# Designing a minibinder against a Streptomyces AraC family regulator

A histidine on a strand, with arginines nearby, marks this site on an AraC family transcriptional regulator from Streptomyces. The surface continues across a loop to a largely nonpolar stretch of helix. The binder is a helical miniprotein of 77 residues. All structures and binding effects here are computed, not measured.

Target sequence: MTRKASSKIDYFTSAASGVEFLLGRLDGYRYSPHLHDTFIVAALSHGVAALSIGGRPYSPRVAQLIFCNPFEVHDGAARGGGLSYRASYPSEPLLHRIAAESAAAPLRGAVRFTEPVVDDPVGSAMFLKAHESSRRGECTLEAEESLFTTYAYCLSRYAGVRLAEAGQEDGPIDRAVTLLCDDYAAKVTLSDFIDEARVPRQRLISAFRRRTGLTPHAFLVNRRIIAAKQLLRSGEQASAVAVSTGFSDQAHLIRTFKARIGVTPGAYQQAVRER

Starting binder: MSEKDEIIALAEKLLASDDDDDDKWAQANVSLFGYAMTDYPSDSPVQKLAKQLMKAVEAGRDTRDNIRAILKALRKA

Here is the predicted structure of the unmutated complex.
Amino acid sequence: MTRKASSKIDYFTSAASGVEFLLGRLDGYRYSPHLHDTFIVAALSHGVAALSIGGRPYSPRVAQLIFCNPFEVHDGAARGGGLSYRASYPSEPLLHRIAAESAAAPLRGAVRFTEPVVDDPVGSAMFLKAHESSRRGECTLEAEESLFTTYAYCLSRYAGVRLAEAGQEDGPIDRAVTLLCDDYAAKVTLSDFIDEARVPRQRLISAFRRRTGLTPHAFLVNRRIIAAKQLLRSGEQASAVAVSTGFSDQAHLIRTFKARIGVTPGAYQQAVRER
Amino acid sequence: MSEKDEIIALAEKLLASDDDDDDKWAQANVSLFGYAMTDYPSDSPVQKLAKQLMKAVEAGRDTRDNIRAILKALRKA
Repeated sequence: MTRKASSKIDYFTSAASGVEFLLGRLDGYRYSPHLHDTFIVAALSHGVAALSIGGRPYSPRVAQLIFCNPFEVHDGAARGGGLSYRASYPSEPLLHRIAAESAAAPLRGAVRFTEPVVDDPVGSAMFLKAHESSRRGECTLEAEESLFTTYAYCLSRYAGVRLAEAGQEDGPIDRAVTLLCDDYAAKVTLSDFIDEARVPRQRLISAFRRRTGLTPHAFLVNRRIIAAKQLLRSGEQASAVAVSTGFSDQAHLIRTFKARIGVTPGAYQQAVRER
Repeated sequence: MSEKDEIIALAEKLLASDDDDDDKWAQANVSLFGYAMTDYPSDSPVQKLAKQLMKAVEAGRDTRDNIRAILKALRKA
């Protein structure tokens, strides 16, 4: 049975970043021209859109990135068939801050994207991943890392922000490693690292990866799994282990543990206890 | 036809053709990745294959085998 799909729009705000997001699945929907005081960073996962941005028409498709600067008039519709897309609405102060923290030299003037639609399969996939991480909300650190990394990527390529080379941050990175080793069970945010390390967000992530070989999120996950193995060996139940090691729930622990160890926490516990 | 079925059909049509159009392959790659990210758990076989697909894209490698693997997994799920 062939039916016209109804439009479904899911708005949410990330507690980690304060950014508003939209996940849309549209068929036949058209909205009137409007503007806002935020940027738009968006990408499609299915279909083709018909957009007007700054009075000019565009037909963005999958594997492209879409940008609107603050106060640019825009509209949109599906261009035949279904359309699936994700959008984010970062504030001008947020993107200016990310640009300033990432730049090799002080910024000159307002940050603006120079092209509203660009071909970038890698960048669009980065954005789709960052958007989904923010939607799921399973790990605040992962959501912040992916989102701010994606924004820095976009600013560097499409807004003329030259990224700074990673500097000498050994002391701050040692403190960040200590934070993750000691407080792995807590909700850890990039703000915790910034306060502790006094290093800009993008420099922190890149320096941490250079020093440890892992992103802060990947390091945190490994630390939590190490702790989980120890607790499972001592006889703790998987539900209690999830809570005490900082996983959102038992299902989250099971998925992550199996991905890293190759067996479920329960199977691991049984195997190590049968010695 | 569901979004899943449309994405599969487009990817299958592309695999069956001699098409050299890099834009069509890029669209198929990102569509499969986006669908996998949205509709499957982060540790699922589908998401693992989708992440491998995008690593091949980043490296400039051919993605046909990655797409075939994802399509097989999508039809099972």

Binder helix 1 meets target R25 and H46, helix 2 spans the site from R61 to R136, and helix 3 rests against V122 and A125. Mutations are always in the binder. Each variant is built from and compared with the reference, the best design so far.

## S42K

S42K is predicted to strengthen binding and becomes the reference. The serine, in the loop after helix 2, only grazes target R136 and R255. Lysine forms a salt bridge with target E142, and its length and positive charge probably explain the gain.

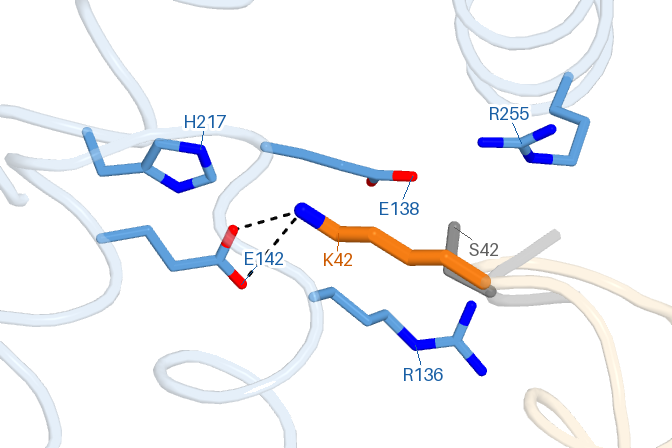
S42K near target R136, E138 and E142, with the old side chain gray, the new one orange and target residues blue. Throughout, dashed lines are the polar contacts of just the one model drawn; only those that persist from model to model count as bonds in the text.

## E58V

E58V is predicted to weaken binding greatly and is dropped. The glutamate on helix 3 lies against target V122. Valine might seem a natural partner there, but the model cannot place this variant reliably, so no new contacts are available to explain the loss.

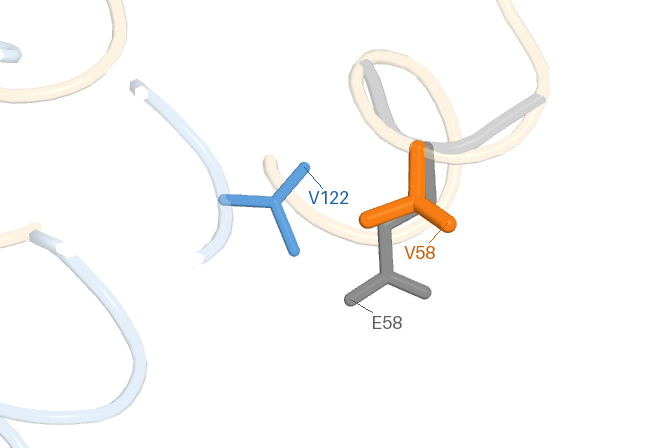
E58V beside target V122, with the variant laid onto the earlier design's pose.

## K42G and D43G

With K42G and D43G, the binder is less likely to bind, by the model, and neither is kept. The salt bridge from position 42 to target E142 disappears, as does the contact of 43 with target A259. Adjacent glycines may also loosen the loop.

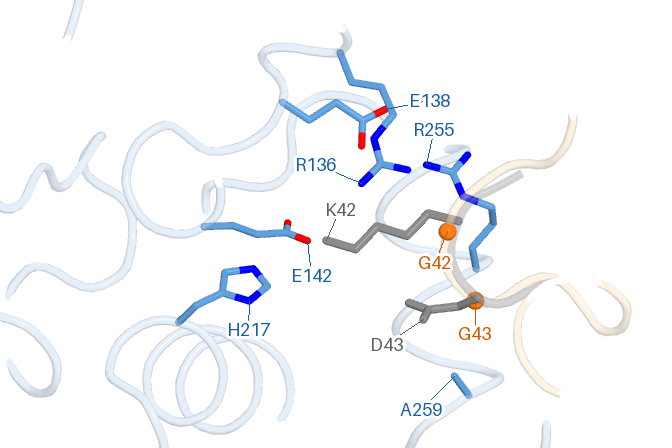
K42G and D43G near target R136, E142 and A259.

## S31D and E58Q

S31D with E58Q sharply weakens predicted binding, so the reference stands. Binder S31, on helix 2, hydrogen bonds to the backbone of target S45, while E58 touches target V122. The variant has no dependable pose. A charged aspartate may sit poorly against that backbone, but either mutation could be responsible.

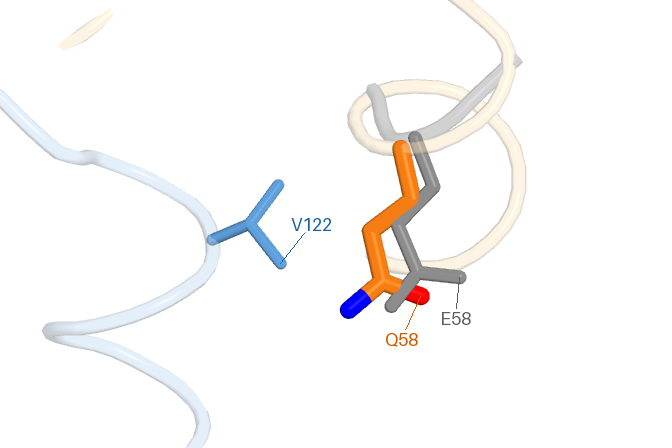
E58Q beside target V122, with the variant laid onto the earlier design's pose.

## M54F and V57I

Together, M54F and V57I are predicted to strengthen binding, and both enter the reference. On helix 3, phenylalanine extends the methionine's contact with target A125 to M126 and K129. Isoleucine settles against target V122 and A125, where valine only brushed P121 and V122. The larger nonpolar side chains probably cover this helix better, although binder E58 loses its close contact with V122.

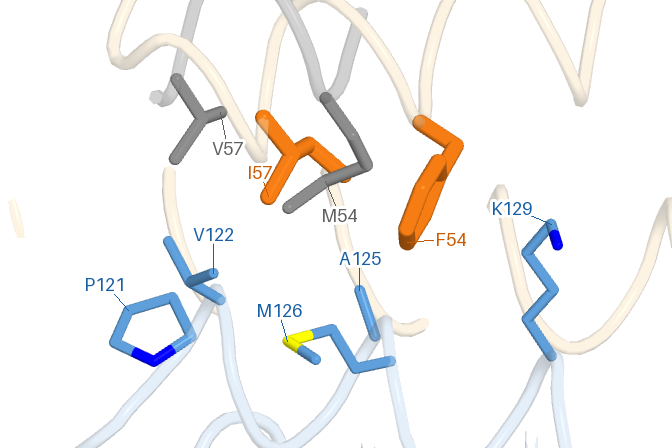
M54F and V57I facing target V122, A125, M126 and K129.

## E3T

E3T makes binding much less likely, by the model, and is discarded. The glutamate on helix 1 forms a salt bridge with target R25, hydrogen bonds to S84 and lies against H46. Threonine retains only the histidine contact, which suggests that this position needs both reach and negative charge.

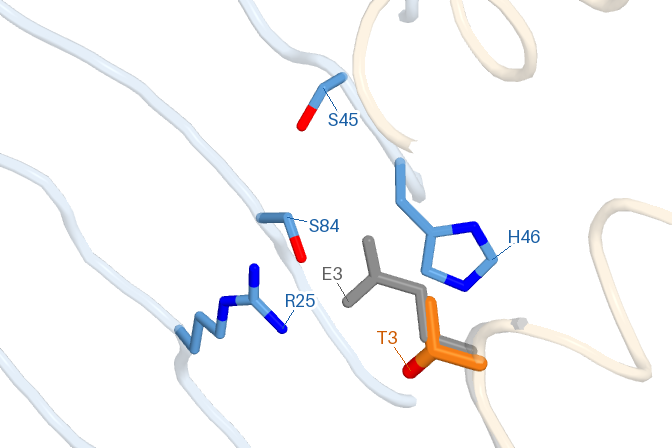
E3T among target R25, H46 and S84.

## Y35S and E58Q

For Y35S with E58Q, the model predicts far weaker binding, and the reference is unchanged. Binder Y35, on helix 2, skims target R25, and E58 skims target V122. Neither replacement keeps a stable contact, but such small losses do not readily explain so large a drop.

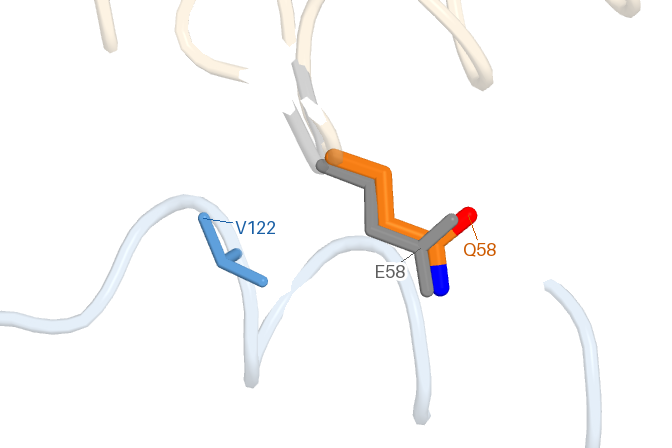
E58Q next to target V122.

## E6R and D39E

E6R and D39E are predicted to weaken binding severely and are set aside. On helix 1, arginine still lies against target H46 but loses the glutamate's hydrogen bond to it. At the end of helix 2, E39 preserves the aspartate's salt bridge with target R25. The charge reversal at 6 is the likelier cause on this arginine-rich surface, though it is not tested alone.

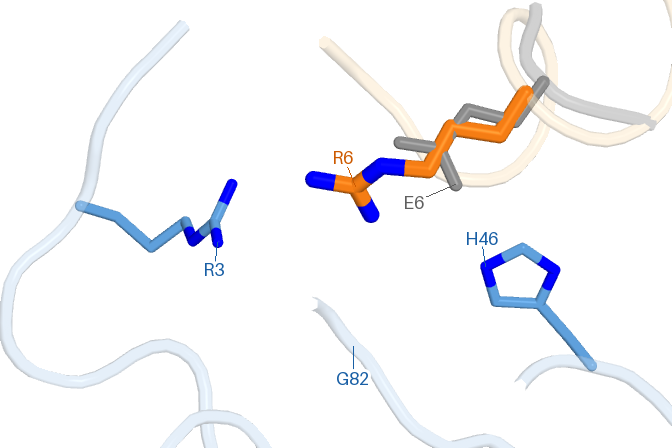
E6R near target R3, H46 and G82.

## V30T, D39S and I57F

Combining V30T, D39S and I57F leaves the binder far less likely to bind, by the model, and none is retained. In the reference, binder V30 nestles among target V62, A63 and P121, D39 pairs with target R25, and I57 covers target V122 and A125. The variant's placement is uncertain. A hydroxyl in a nonpolar patch, a missing charge and a bulky ring are all plausible causes.

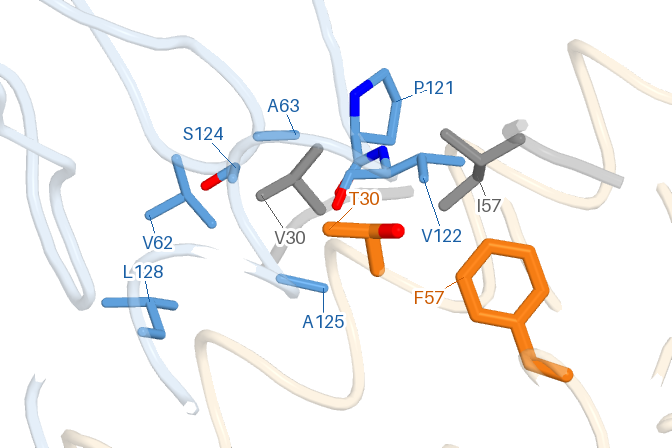
V30T and I57F near target V62, A63, P121, V122 and A125.

## F33W

F33W is predicted to weaken binding substantially and is not adopted. Tryptophan on helix 2 touches target A125 and K129, as phenylalanine does, but binder F54 loses its contact with K129. The larger ring may crowd a neighbor that shares this patch.

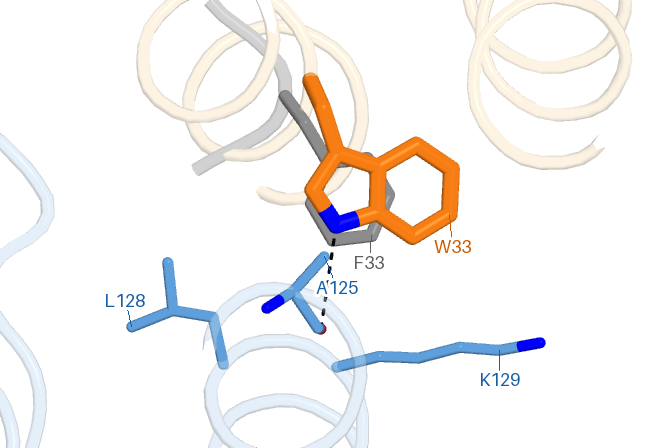
F33W against target A125, L128 and K129.

## E3H, S31I and F33V

Predicted binding falls steeply with E3H, S31I and F33V, so the reference stays. No trustworthy pose emerges. The mutations remove the charge that pairs with target R25, the hydroxyl that bonds to the target S45 backbone, and the ring covering target A125 and K129. Their separate costs are unknown.

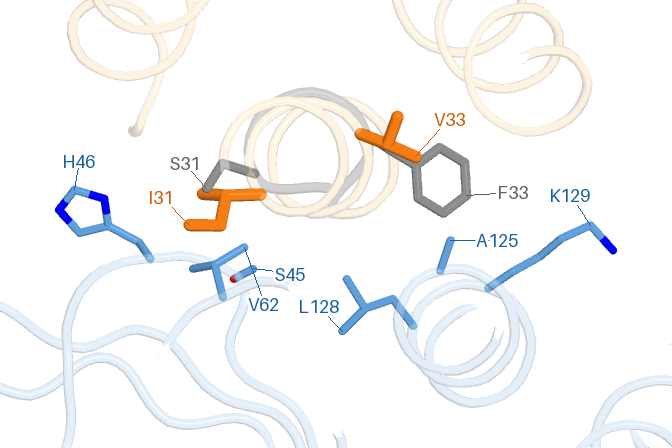
F33V and S31I near target S45, V62, A125 and K129, with the variant laid onto the earlier design's pose.

## I7L and I57V

I7L with I57V is much less likely to bind, by the model, and is rejected. Position 7, on helix 1, goes from lightly touching target S45 and H46 to lightly touching only H46. Returning 57 to valine loses target A125 and leaves a faint contact with V122. This fits a role for isoleucine's extra carbon, though I7L may contribute.

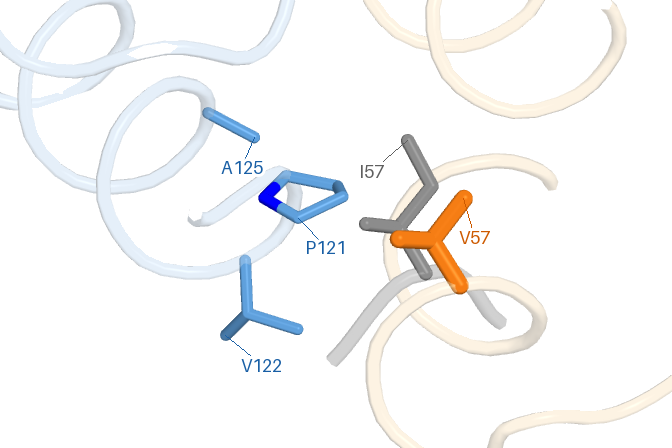
I57V facing target P121, V122 and A125.

## E3Q and D39W

E3Q and D39W greatly weaken predicted binding and are not carried forward. Glutamine keeps the contacts with target H46 and S84 but loses the salt bridge to R25. Tryptophan gives up the other bridge to R25 and only grazes it. Binder D23 also comes close to the like-charged target D119. Leaving R25 without its acidic partners is the likeliest explanation.

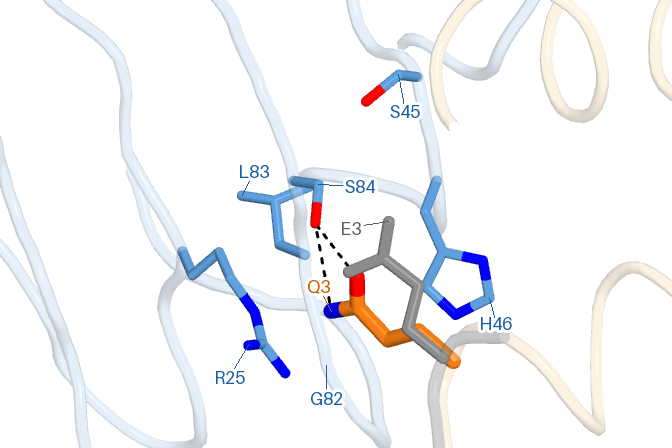
E3Q among target R25, H46 and S84.

## L10F and E58V

L10F with E58V is predicted to strengthen binding, giving a new reference. Position 10, on helix 1, has no lasting target contact as either residue, and 58 only brushes target V122 before and after. Binder V30 gains a contact with target S124, perhaps through a subtle shift of the helices, but the contacts do not establish a cause. E58V alone fared very poorly before M54F and V57I were present, so its effect may depend on the surrounding sequence.

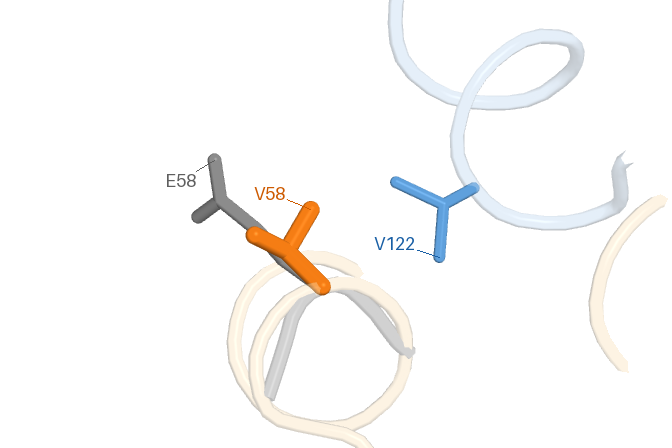
E58V beside target V122, with the old binder laid onto the new pose.

## I7E, Y35W and I57F

With I7E, Y35W and I57F, binding is predicted to be far weaker, and the reference holds. Binder I7 now rests against target H46, Y35 skims target R25, and I57 covers target V122 and A125. The model finds no convincing pose for the variant. Both variants containing I57F behave this way, hinting that the ring is too large, but each carries other mutations.

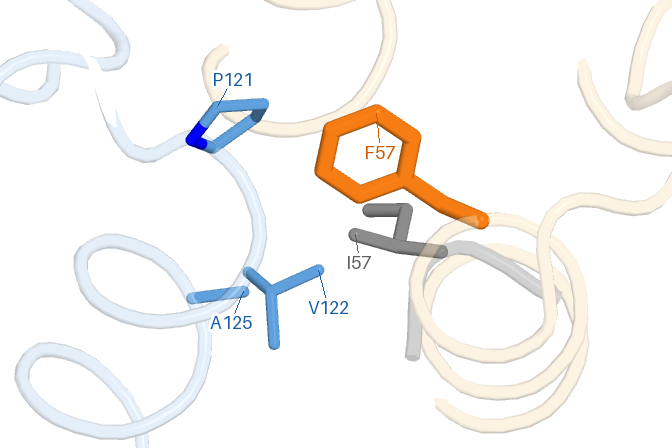
I57F near target P121, V122 and A125, with the variant laid onto the earlier design's pose.

## D23S, M37I and Q47Y

D23S, M37I and Q47Y make the binder more likely to bind, by the model, and all are kept. On helix 2, S23 trades a salt bridge with target R61 for a hydrogen bond, removing a negative charge that can approach target D119. I37 keeps the contact with target E132 and the backbone hydrogen bond to R136, and also reaches L128. Position 47, on helix 3, still only grazes target R136. Added nonpolar contact and reduced repulsion could both help, but no variant separates them.

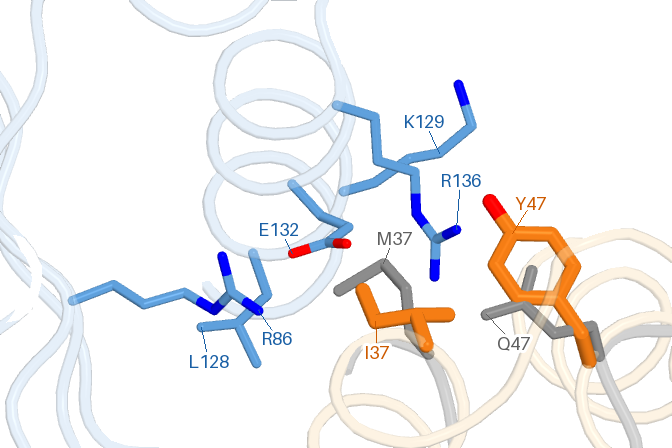
M37I and Q47Y near target L128, E132 and R136.

## The resulting design

The best design carries L10F, D23S, M37I, S42K, Q47Y, M54F, V57I and E58V. Its interface is modelled with confidence, and it is predicted to bind far better than the starting design.

Final binder: MSEKDEIIAFAEKLLASDDDDDSKWAQANVSLFGYAITDYPKDSPVYKLAKQLFKAIVAGRDTRDNIRAILKALRKA

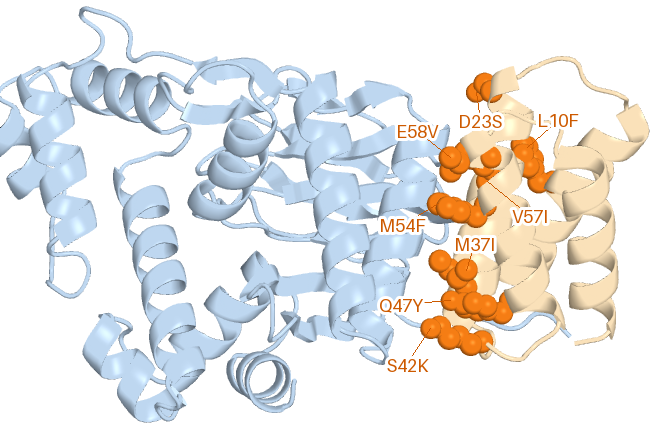
The final complex, with the target pale blue, the binder pale orange and side chains that differ from the start as orange spheres.

## What this target wants

At the target's strands, the predictions favor acidic side chains: binder E3 and D39 pair with target R25, and E6 hydrogen bonds to target H46. Small hydroxyl side chains accompany them, with binder S31 bonding to the target S45 backbone and T38 to target R86. In the binder's loop, a lysine at 42 is favored. It pairs with target E142 at first and E138 in the final design.

Along the target helix from P121 to E132, the predictions favor closely fitted nonpolar side chains: valine at binder position 30, phenylalanine at 33 and 54, and isoleucine at 37 and 57. Most of this evidence comes from combined mutations.

The clearest things to avoid are losing the glutamate at 3 and enlarging 33 to tryptophan. Less directly, the predictions disfavor arginine at 6, replacing S31, a neutral residue at 39, glycines at 42 and 43, and phenylalanine at 57. Position 58 needs reassessing whenever the sequence around it changes.